# Side-chain changes at the interface of a minibinder with Candida riboflavin kinase

Target, riboflavin kinase from Candida: MTVSNNTSVTYPIQQQATIIAGFGRGSSELGIPTANIPINTELNKLEPGIYYGWCKLIPLTAQCDEIKKRVDGKDVLFNHGNELTNEERDIFPMVMSIGWNPYYHNKDKTAEVHIIHKFQKNFYGSKIEYVVLGYIRPELNFDSIDELIDTINSDIEFAKSKLKSDEESGKEYFTK

Starting minibinder, 66 residues: GLTKTQIKVMNEILDRAKEDLKKSSIDDYDDILSYYVFLAKRSGLDPDEMREIIEELVKEQKKASQ

Co-folded model of the target and the binder:
């Protein structure tokens, strides 16, 4: 019998973060944007793996466009979510990946959010409010890009199924 | 040392990135770059090295489209 879970993780985990990297709207094969967010105390309790829940982008409307250095040193345009349409500011399903950086052999986890919605423009520097509701699977190794893409699509379908079977549409978490 | 599987996946990513760049407007190039770096990271490839390679593809496509 497998003893799952590393600690007494209690769902939901609901937090806000500022998006620091990663938005992949330009490929028709996946079409789902990703957002890198800083690890925090609550996310650090999660074992590496894939999780599901809800999220909402929150533009920082007082902030002007600026050029900032990303954590990898590159200059990137940060629009702080100010080009998000009203529809794009709604509540969406998400899949969150918690993992280790495989190339730096350090102990810091990474968190990536796959927002299940198609966005027109990037939103670097926007806030994101997320609600983690459950676990999907552990990290896997992939031998091809097609296997990886198929698995990501399977995670998305699992998340949609779990969120539809919940009694709420996600709004209860984002009141006020 | 990349493995044979890693080299195969790397070349597949680069081929797909090149195709996406050819059929996309210049306004989409940063998103295409980020997406294929993401796929590289999730495939066990070094995202910093892959970013450098894909950035060169982006530069070449910008020149070819102008």
């Amino acid at each position: 019998m497998t003893v799952s879970n590393n600690t007494s993780v209690t769902y939901p985990i609901q937090q806000q973060a500022t998006i620091i990297a990663g938005f992949g709207r330009g490929s028709s094969e996946l079409g789902i944007p990703t957002a890198n967010i800083p690890i925090n105390t609550e996310l650090n309790k999660l074992e590496p793996g894939i999780y599901y829940g809800w999220c909402k982008l929150i533009p920082l409307t007082a902030q002007c466009d600026e050029i900032k250095k990303r954590v990898d040193g590159k200059d990137v345009l940060f629009n702080h979510g100010n080009e998000l349409t009203n529809e794009e500011r709604d509540i969406f399903p998400m899949v969150m990946s918690i993992g280790w950086n495989p190339y730096y052999h350090n102990k810091d986890k990474t968190a990536e959010v796959h927002i299940i919605h198609k966005f027109q423009k990037n939103f670097y520097g926007s806030k994101i409010e997320y609600v983690v509701l459950g676990y999907i699977r552990p990290e896997l190794n992939f031998d091809s890009i097609d296997e990886l893409i198929d698995t990501i699509n399977s995670d998305i379908e699992f998340a949609k199924s779990k969120l539809k079977s919940d009694e709420e549409s996600g709004k209860e978490y984002f009141t006020k | 040392g990349l493995t044979k599987t890693q080299i195969k996946v790397m070349n597949e990513i680069l081929d797909r990135a090149k195709e996406d760049l050819k059929k996309s407007s210049i306004d989409d190039y940063d998103d295409i770059l980020s997406y294929y770096v993401f796929l590289a990271k999730r495939s066990g490839l070094d995202p910093d090295e892959m970013r450098e390679i894909i950035e060169e593809l982006v530069k070449e496509q910008k020149k070819a489209s102008q």

The binder has three helices. Helix 1 lies against target I145 and D146. Helix 2 spans nonpolar target residues (L30, L148, I152) and a more polar strand surface (T34, E112, H114). The following loop and helix 3 reach target Y103, Y104, D72 and K74.

All structures and effects described here are model predictions, untested by experiment. Each trial makes its changes in the baseline, meaning the best binder up to that point.

## Helix 2 and the core of the site

Trial 1, F38K/R42H, weakens the modelled interaction. In the baseline, binder F38 rests on target T34, E112, H114 and I152, and binder R42 on target L148. The variant cannot be placed reliably, so its contacts are unknown. Exchanging an aromatic ring for a charged chain and shortening the nearby arginine could each disturb this packing.

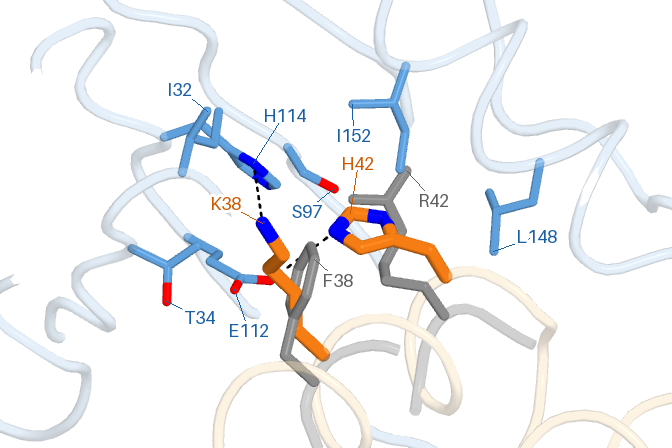
F38K/R42H near target T34, E112, H114, L148 and I152, with old side chains in gray, new ones in orange and target residues in blue. These views use one predicted model apiece and draw its polar contacts as dashes; the text follows the consensus of the predictions, so the two can differ.

With D31A/L39Q, in trial 2, the predicted interaction also gets weaker. Binder D31 originally lies against target R25, and binder L39 against target L148. No dependable binding geometry emerges for the variant. Alanine removes a negative charge beside an arginine, while glutamine brings a polar amide to a hydrophobic contact, and either could be costly.

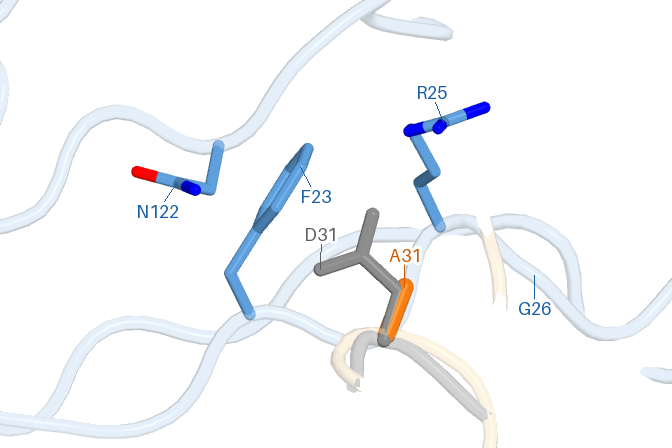
D31A near target F23, R25 and G26, with the two designs superimposed.

Trial 3 introduces I32N/F38H and leaves the modelled interaction about the same. Binder I32 has no persistent contact, and asparagine there only grazes target S27. Binder H38 trades the broader packing of phenylalanine for packing and a hydrogen bond with target H114, which may roughly compensate. Neither change is kept.

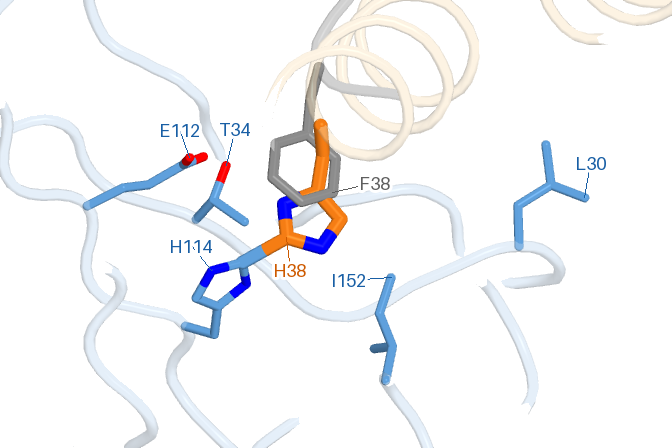
F38H beside target T34, E112, H114 and I152.

In trial 4, Y35W/K62I makes the modelled interaction stronger. Binder Y35 contacts target S27 and L30, whereas the larger tryptophan spans target L30 and I149, both nonpolar. On binder helix 3, I62 settles against target D72, where lysine had no steady contact, and binder E55 gains packing with target V71. Added packing at either site could explain the gain, and both changes enter the baseline.

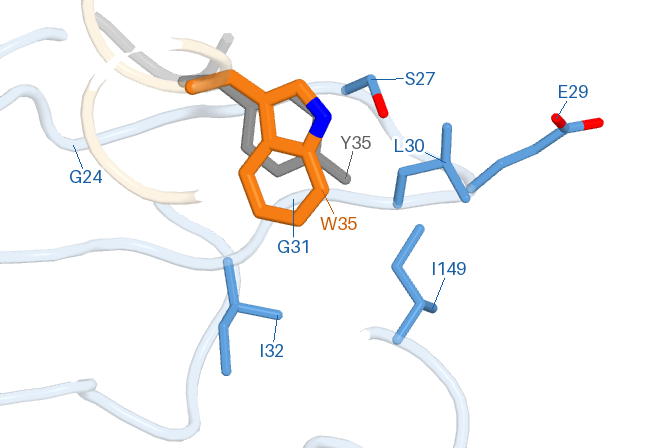
Y35W among target S27, L30 and I149.

The predicted interaction becomes much weaker with D28T/L39E in trial 5. Binder D28 only brushes target R25, but binder L39 now sits among target I145, L148 and I149. The variant has no reliable placement. The cost of burying a carboxylate in this hydrophobic patch is the likelier cause, although D28T is not tested separately.

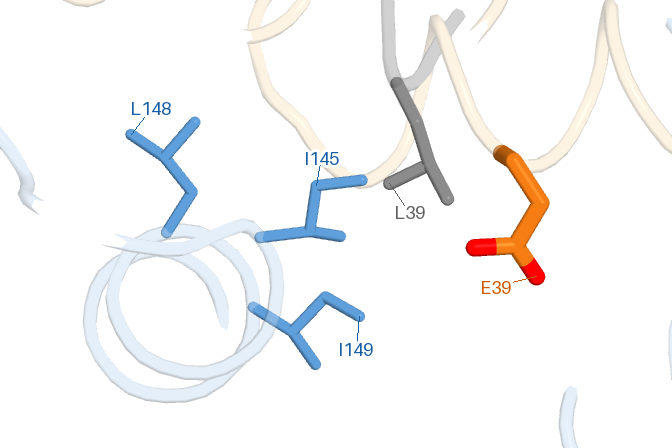
L39E facing target I145, L148 and I149.

Trial 6, F38M/K41D, strengthens the modelled interaction. Binder M38 makes only light contact with the target residues that supported phenylalanine. At binder position 41, aspartate gives up the salt bridge to target E112 and puts a like charge near it. In exchange, it hydrogen-bonds to target N101 and Y104, lies against Y104 and adds a backbone hydrogen bond to N101.

Further hydrogen bonds join binder R42 to target H114, and the backbones of binder D27 and L45 to target R25 and N101, respectively. This polar network plausibly outweighs the lost salt bridge and packing. Both changes are carried forward.

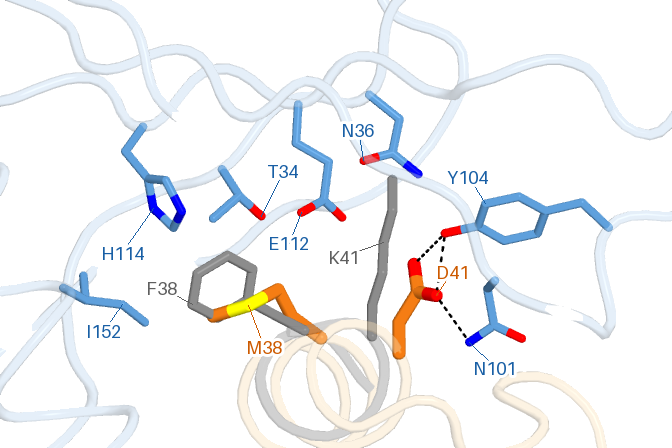
F38M/K41D with target N101, Y104, E112 and H114.

## Helix 1 and the flanks of helix 2

I26T/M38L, in trial 7, leaves the modelled interaction far weaker. Locally, contacts increase. Binder I26 only skims target R70 and D72, whereas threonine hydrogen-bonds to target K74 and, through its backbone, to R70. Binder L38 presses more closely on target H114 than methionine does. However, binder D41 loses its hydrogen bonds to target N101 and Y104, suggesting that the local gains come at the expense of a more valuable network.

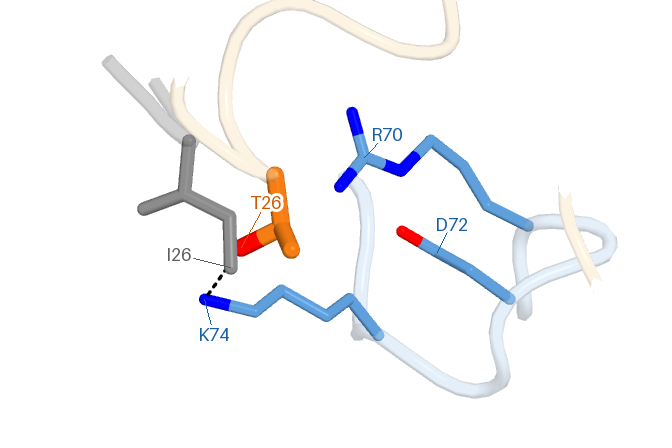
I26T next to target R70, D72 and K74.

Trial 8 applies R16Y/L39F, and the predicted interaction weakens sharply. Binder Y16 retains contact with target I145 and reaches E29, but lacks the arginine's salt bridge to target D146. Binder F39 keeps target I145 and L148 while exchanging I149 for F142. The binder shifts, losing its hydrogen bond and salt bridge to target R25. The missing charge, the bulkier ring or both may be responsible.

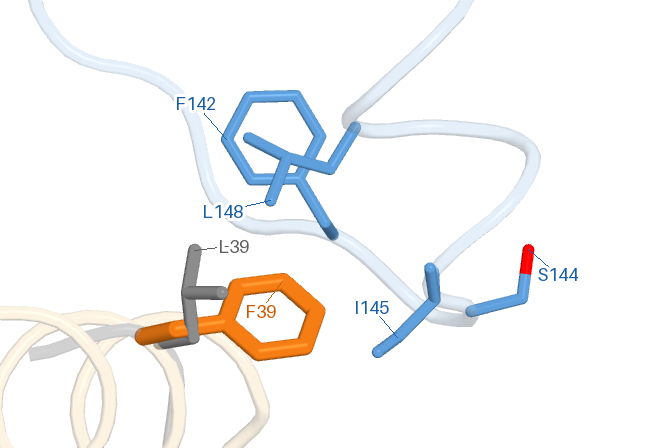
L39F near target F142, I145 and L148, with the two designs superimposed.

A much weaker modelled interaction also follows D20S/S34Y in trial 9. Serine at binder position 20 removes a like-charge pairing with target E29 but makes no lasting contact. Binder S34 fits against target F23, while tyrosine instead contacts target G31, I32, P33 and K118 and hydrogen-bonds to the G31 backbone. The binder moves and loses contacts with target R25 and I145, possibly because the large ring does not fit the original arrangement.

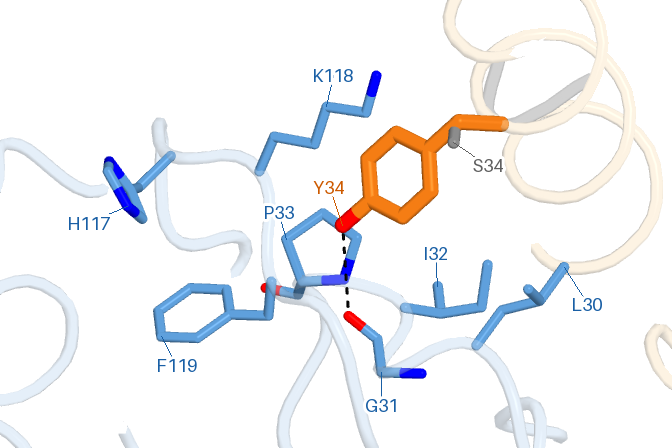
S34Y near target G31, I32, P33 and K118, in an overlay of the two designs.

In trial 10, E12W/R16L greatly weakens the computed interaction. Both original binder residues lie on target I145. E12 also hydrogen-bonds to that residue's backbone, and R16 forms a salt bridge with target D146. The variant's position is uncertain, but its hydrophobic side chains cannot reproduce these polar links, which may help align helix 1.

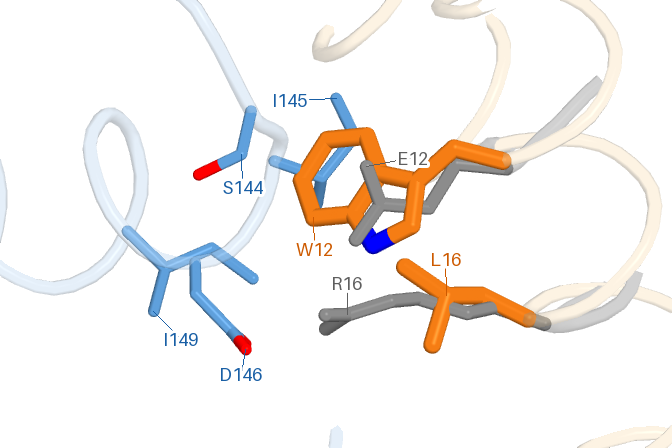
E12W/R16L near target S144, I145 and D146, with the two designs superimposed.

Trial 11, I32T/R42Q, gives a weaker modelled interaction. Threonine at binder position 32 loses the isoleucine's contact with target L30. Binder Q42 still rests on target L148 and no longer places a positive charge near target R137, but it lacks the hydrogen bond to H114. The bond from binder D27 to target R25 also disappears. Relief of repulsion apparently does not repay these losses.

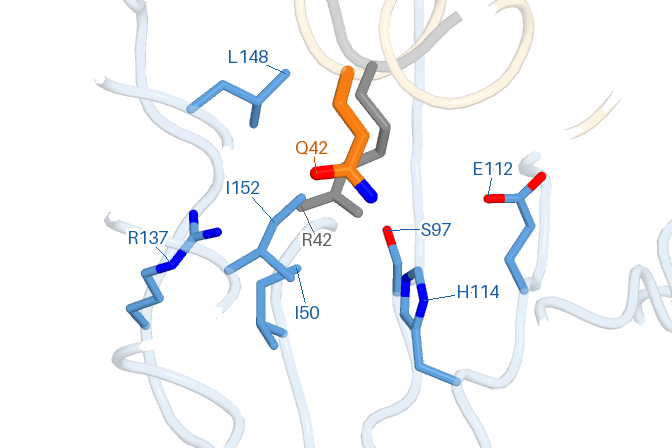
R42Q among target E112, H114, R137 and L148.

The modelled interaction gets stronger with D20Y/S43A in trial 12. Binder Y20 has no steady target contact, but replaces a negative charge close to target E29. Binder S43 lightly touches target I145 and L148, and alanine brushes only L148. Elsewhere, binder T5 gains contact with target D143, binder V9 moves from target I145 to S144, and binder R42 is no longer near target R137, although binder D27 loses its bond to target R25.

Reduced repulsion may help, but the contacts do not clearly explain the gain, and removing the same charge did not rescue trial 9. Both changes join the baseline.

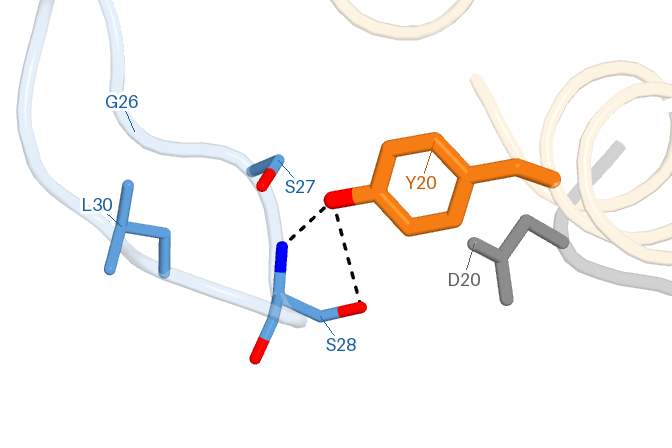
D20Y with target G26, S27, S28 and L30.

## The C-terminal half of helix 2 and its adjoining loop

Trial 13 combines Y36K/M38W, which makes the predicted interaction far weaker. In the baseline, binder Y36 covers target I145, and binder M38 sits lightly over target T34, E112, H114 and I152. No trustworthy arrangement is found for the variant. Lysine may be poorly suited to the nonpolar contact, and tryptophan may be too large for the space at position 38.

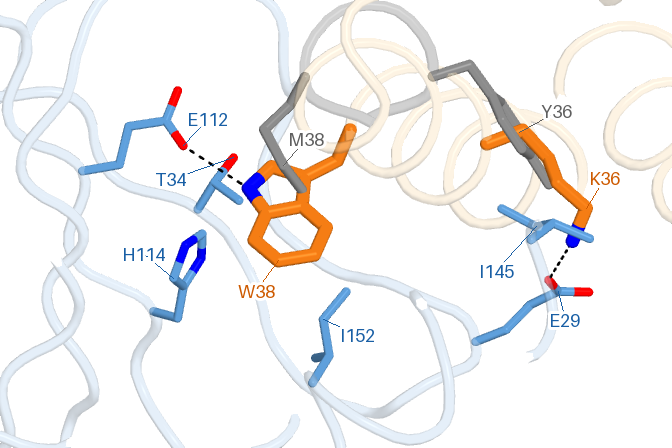
Y36K/M38W near target T34, E112, H114, I145 and I152.

With W35N/I62N, in trial 14, the modelled interaction again weakens greatly. Binder W35 now lies on target F23 and L30, but the small, polar asparagine keeps only L30. Binder N62 scarcely reaches target D72, against which isoleucine packed. Binder L39 and D41 also lose some contacts, despite gains at I26 and M38. Together with trial 4, this suggests that hydrophobic bulk matters at one or both changed positions.

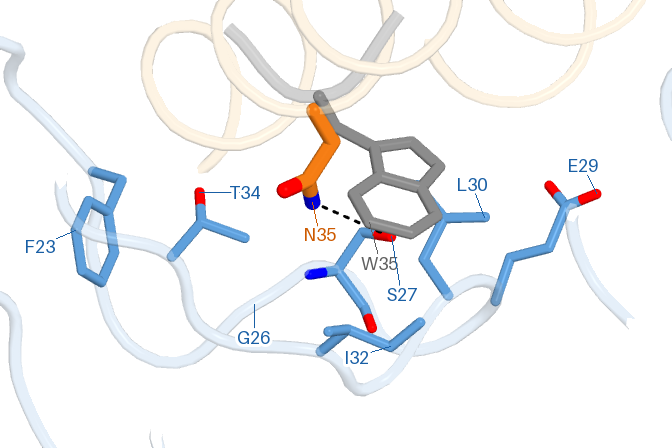
W35N beside target F23, S27 and L30.

Trial 15, R42N/D46G, weakens the modelled interaction. Binder R42 now forms a salt bridge with target E112, hydrogen-bonds to H114 and lies along H114 and L148. The shorter asparagine instead hydrogen-bonds to target R137 and contacts I152. In the binder loop, glycine retains little of the aspartate's packing on target Y103. The binder shifts and its D41 loses the hydrogen bonds to target N101 and Y104, which probably adds to the local losses.

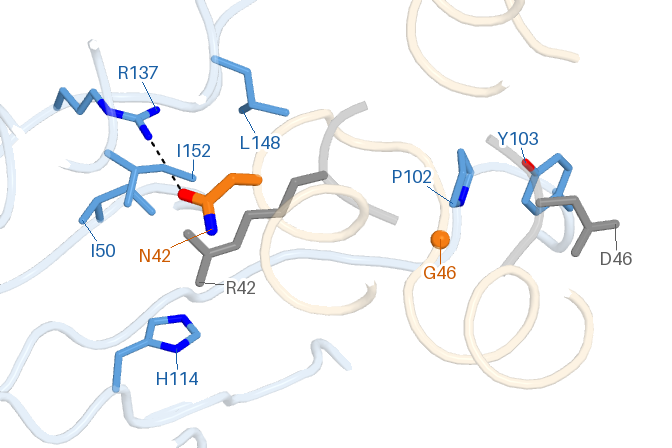
R42N/D46G near target Y103, H114, R137, L148 and I152.

## The interface as a whole

The best design carries D20Y/Y35W/F38M/K41D/S43A/K62I, from trials 4, 6 and 12. Its modelled interaction is much stronger than that of the starting binder, and its interface is predicted with confidence.

Final sequence: GLTKTQIKVMNEILDRAKEYLKKSSIDDYDDILSWYVMLADRAGLDPDEMREIIEELVKEQIKASQ

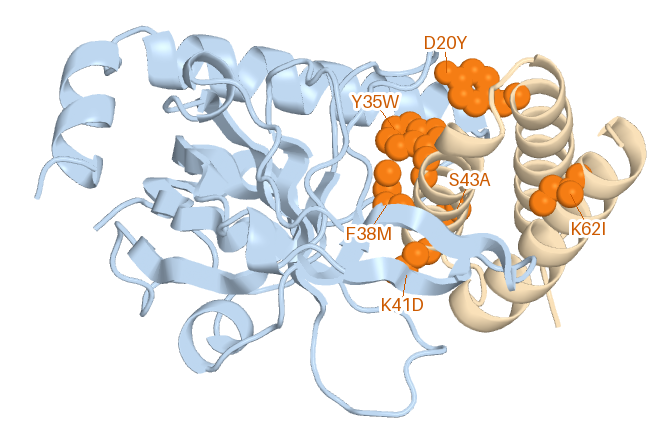
The final complex, with the target in pale blue, the binder in pale orange and side chains that differ from the start as orange spheres.

Because the changes come in pairs, preferences at single positions are inferences. The predictions favor hydrophobic side chains on binder helix 2: a large aromatic at 35 against target F23 and L30, tyrosine at 36 on I145, and leucine at 39 among I145, L148 and I149. Binder I62 extends the packing to target D72.

Around this core, they favor specific polar pairings: binder D41 with target N101 and Y104, binder R42 with target E112 and H114, and binder E12 and R16 with the target I145 backbone and D146, respectively. Flexible methionine at binder position 38 is compatible with this network, as are an uncharged residue at 20 and small ones at 34 and 43.

The predictions disfavor polar, charged or aromatic replacements for binder L39, a bulky ring at 34, tryptophan at 38, and shorter replacements for R42. They also count against new local contacts that come at the cost of the hydrogen bonds to target N101 and Y104.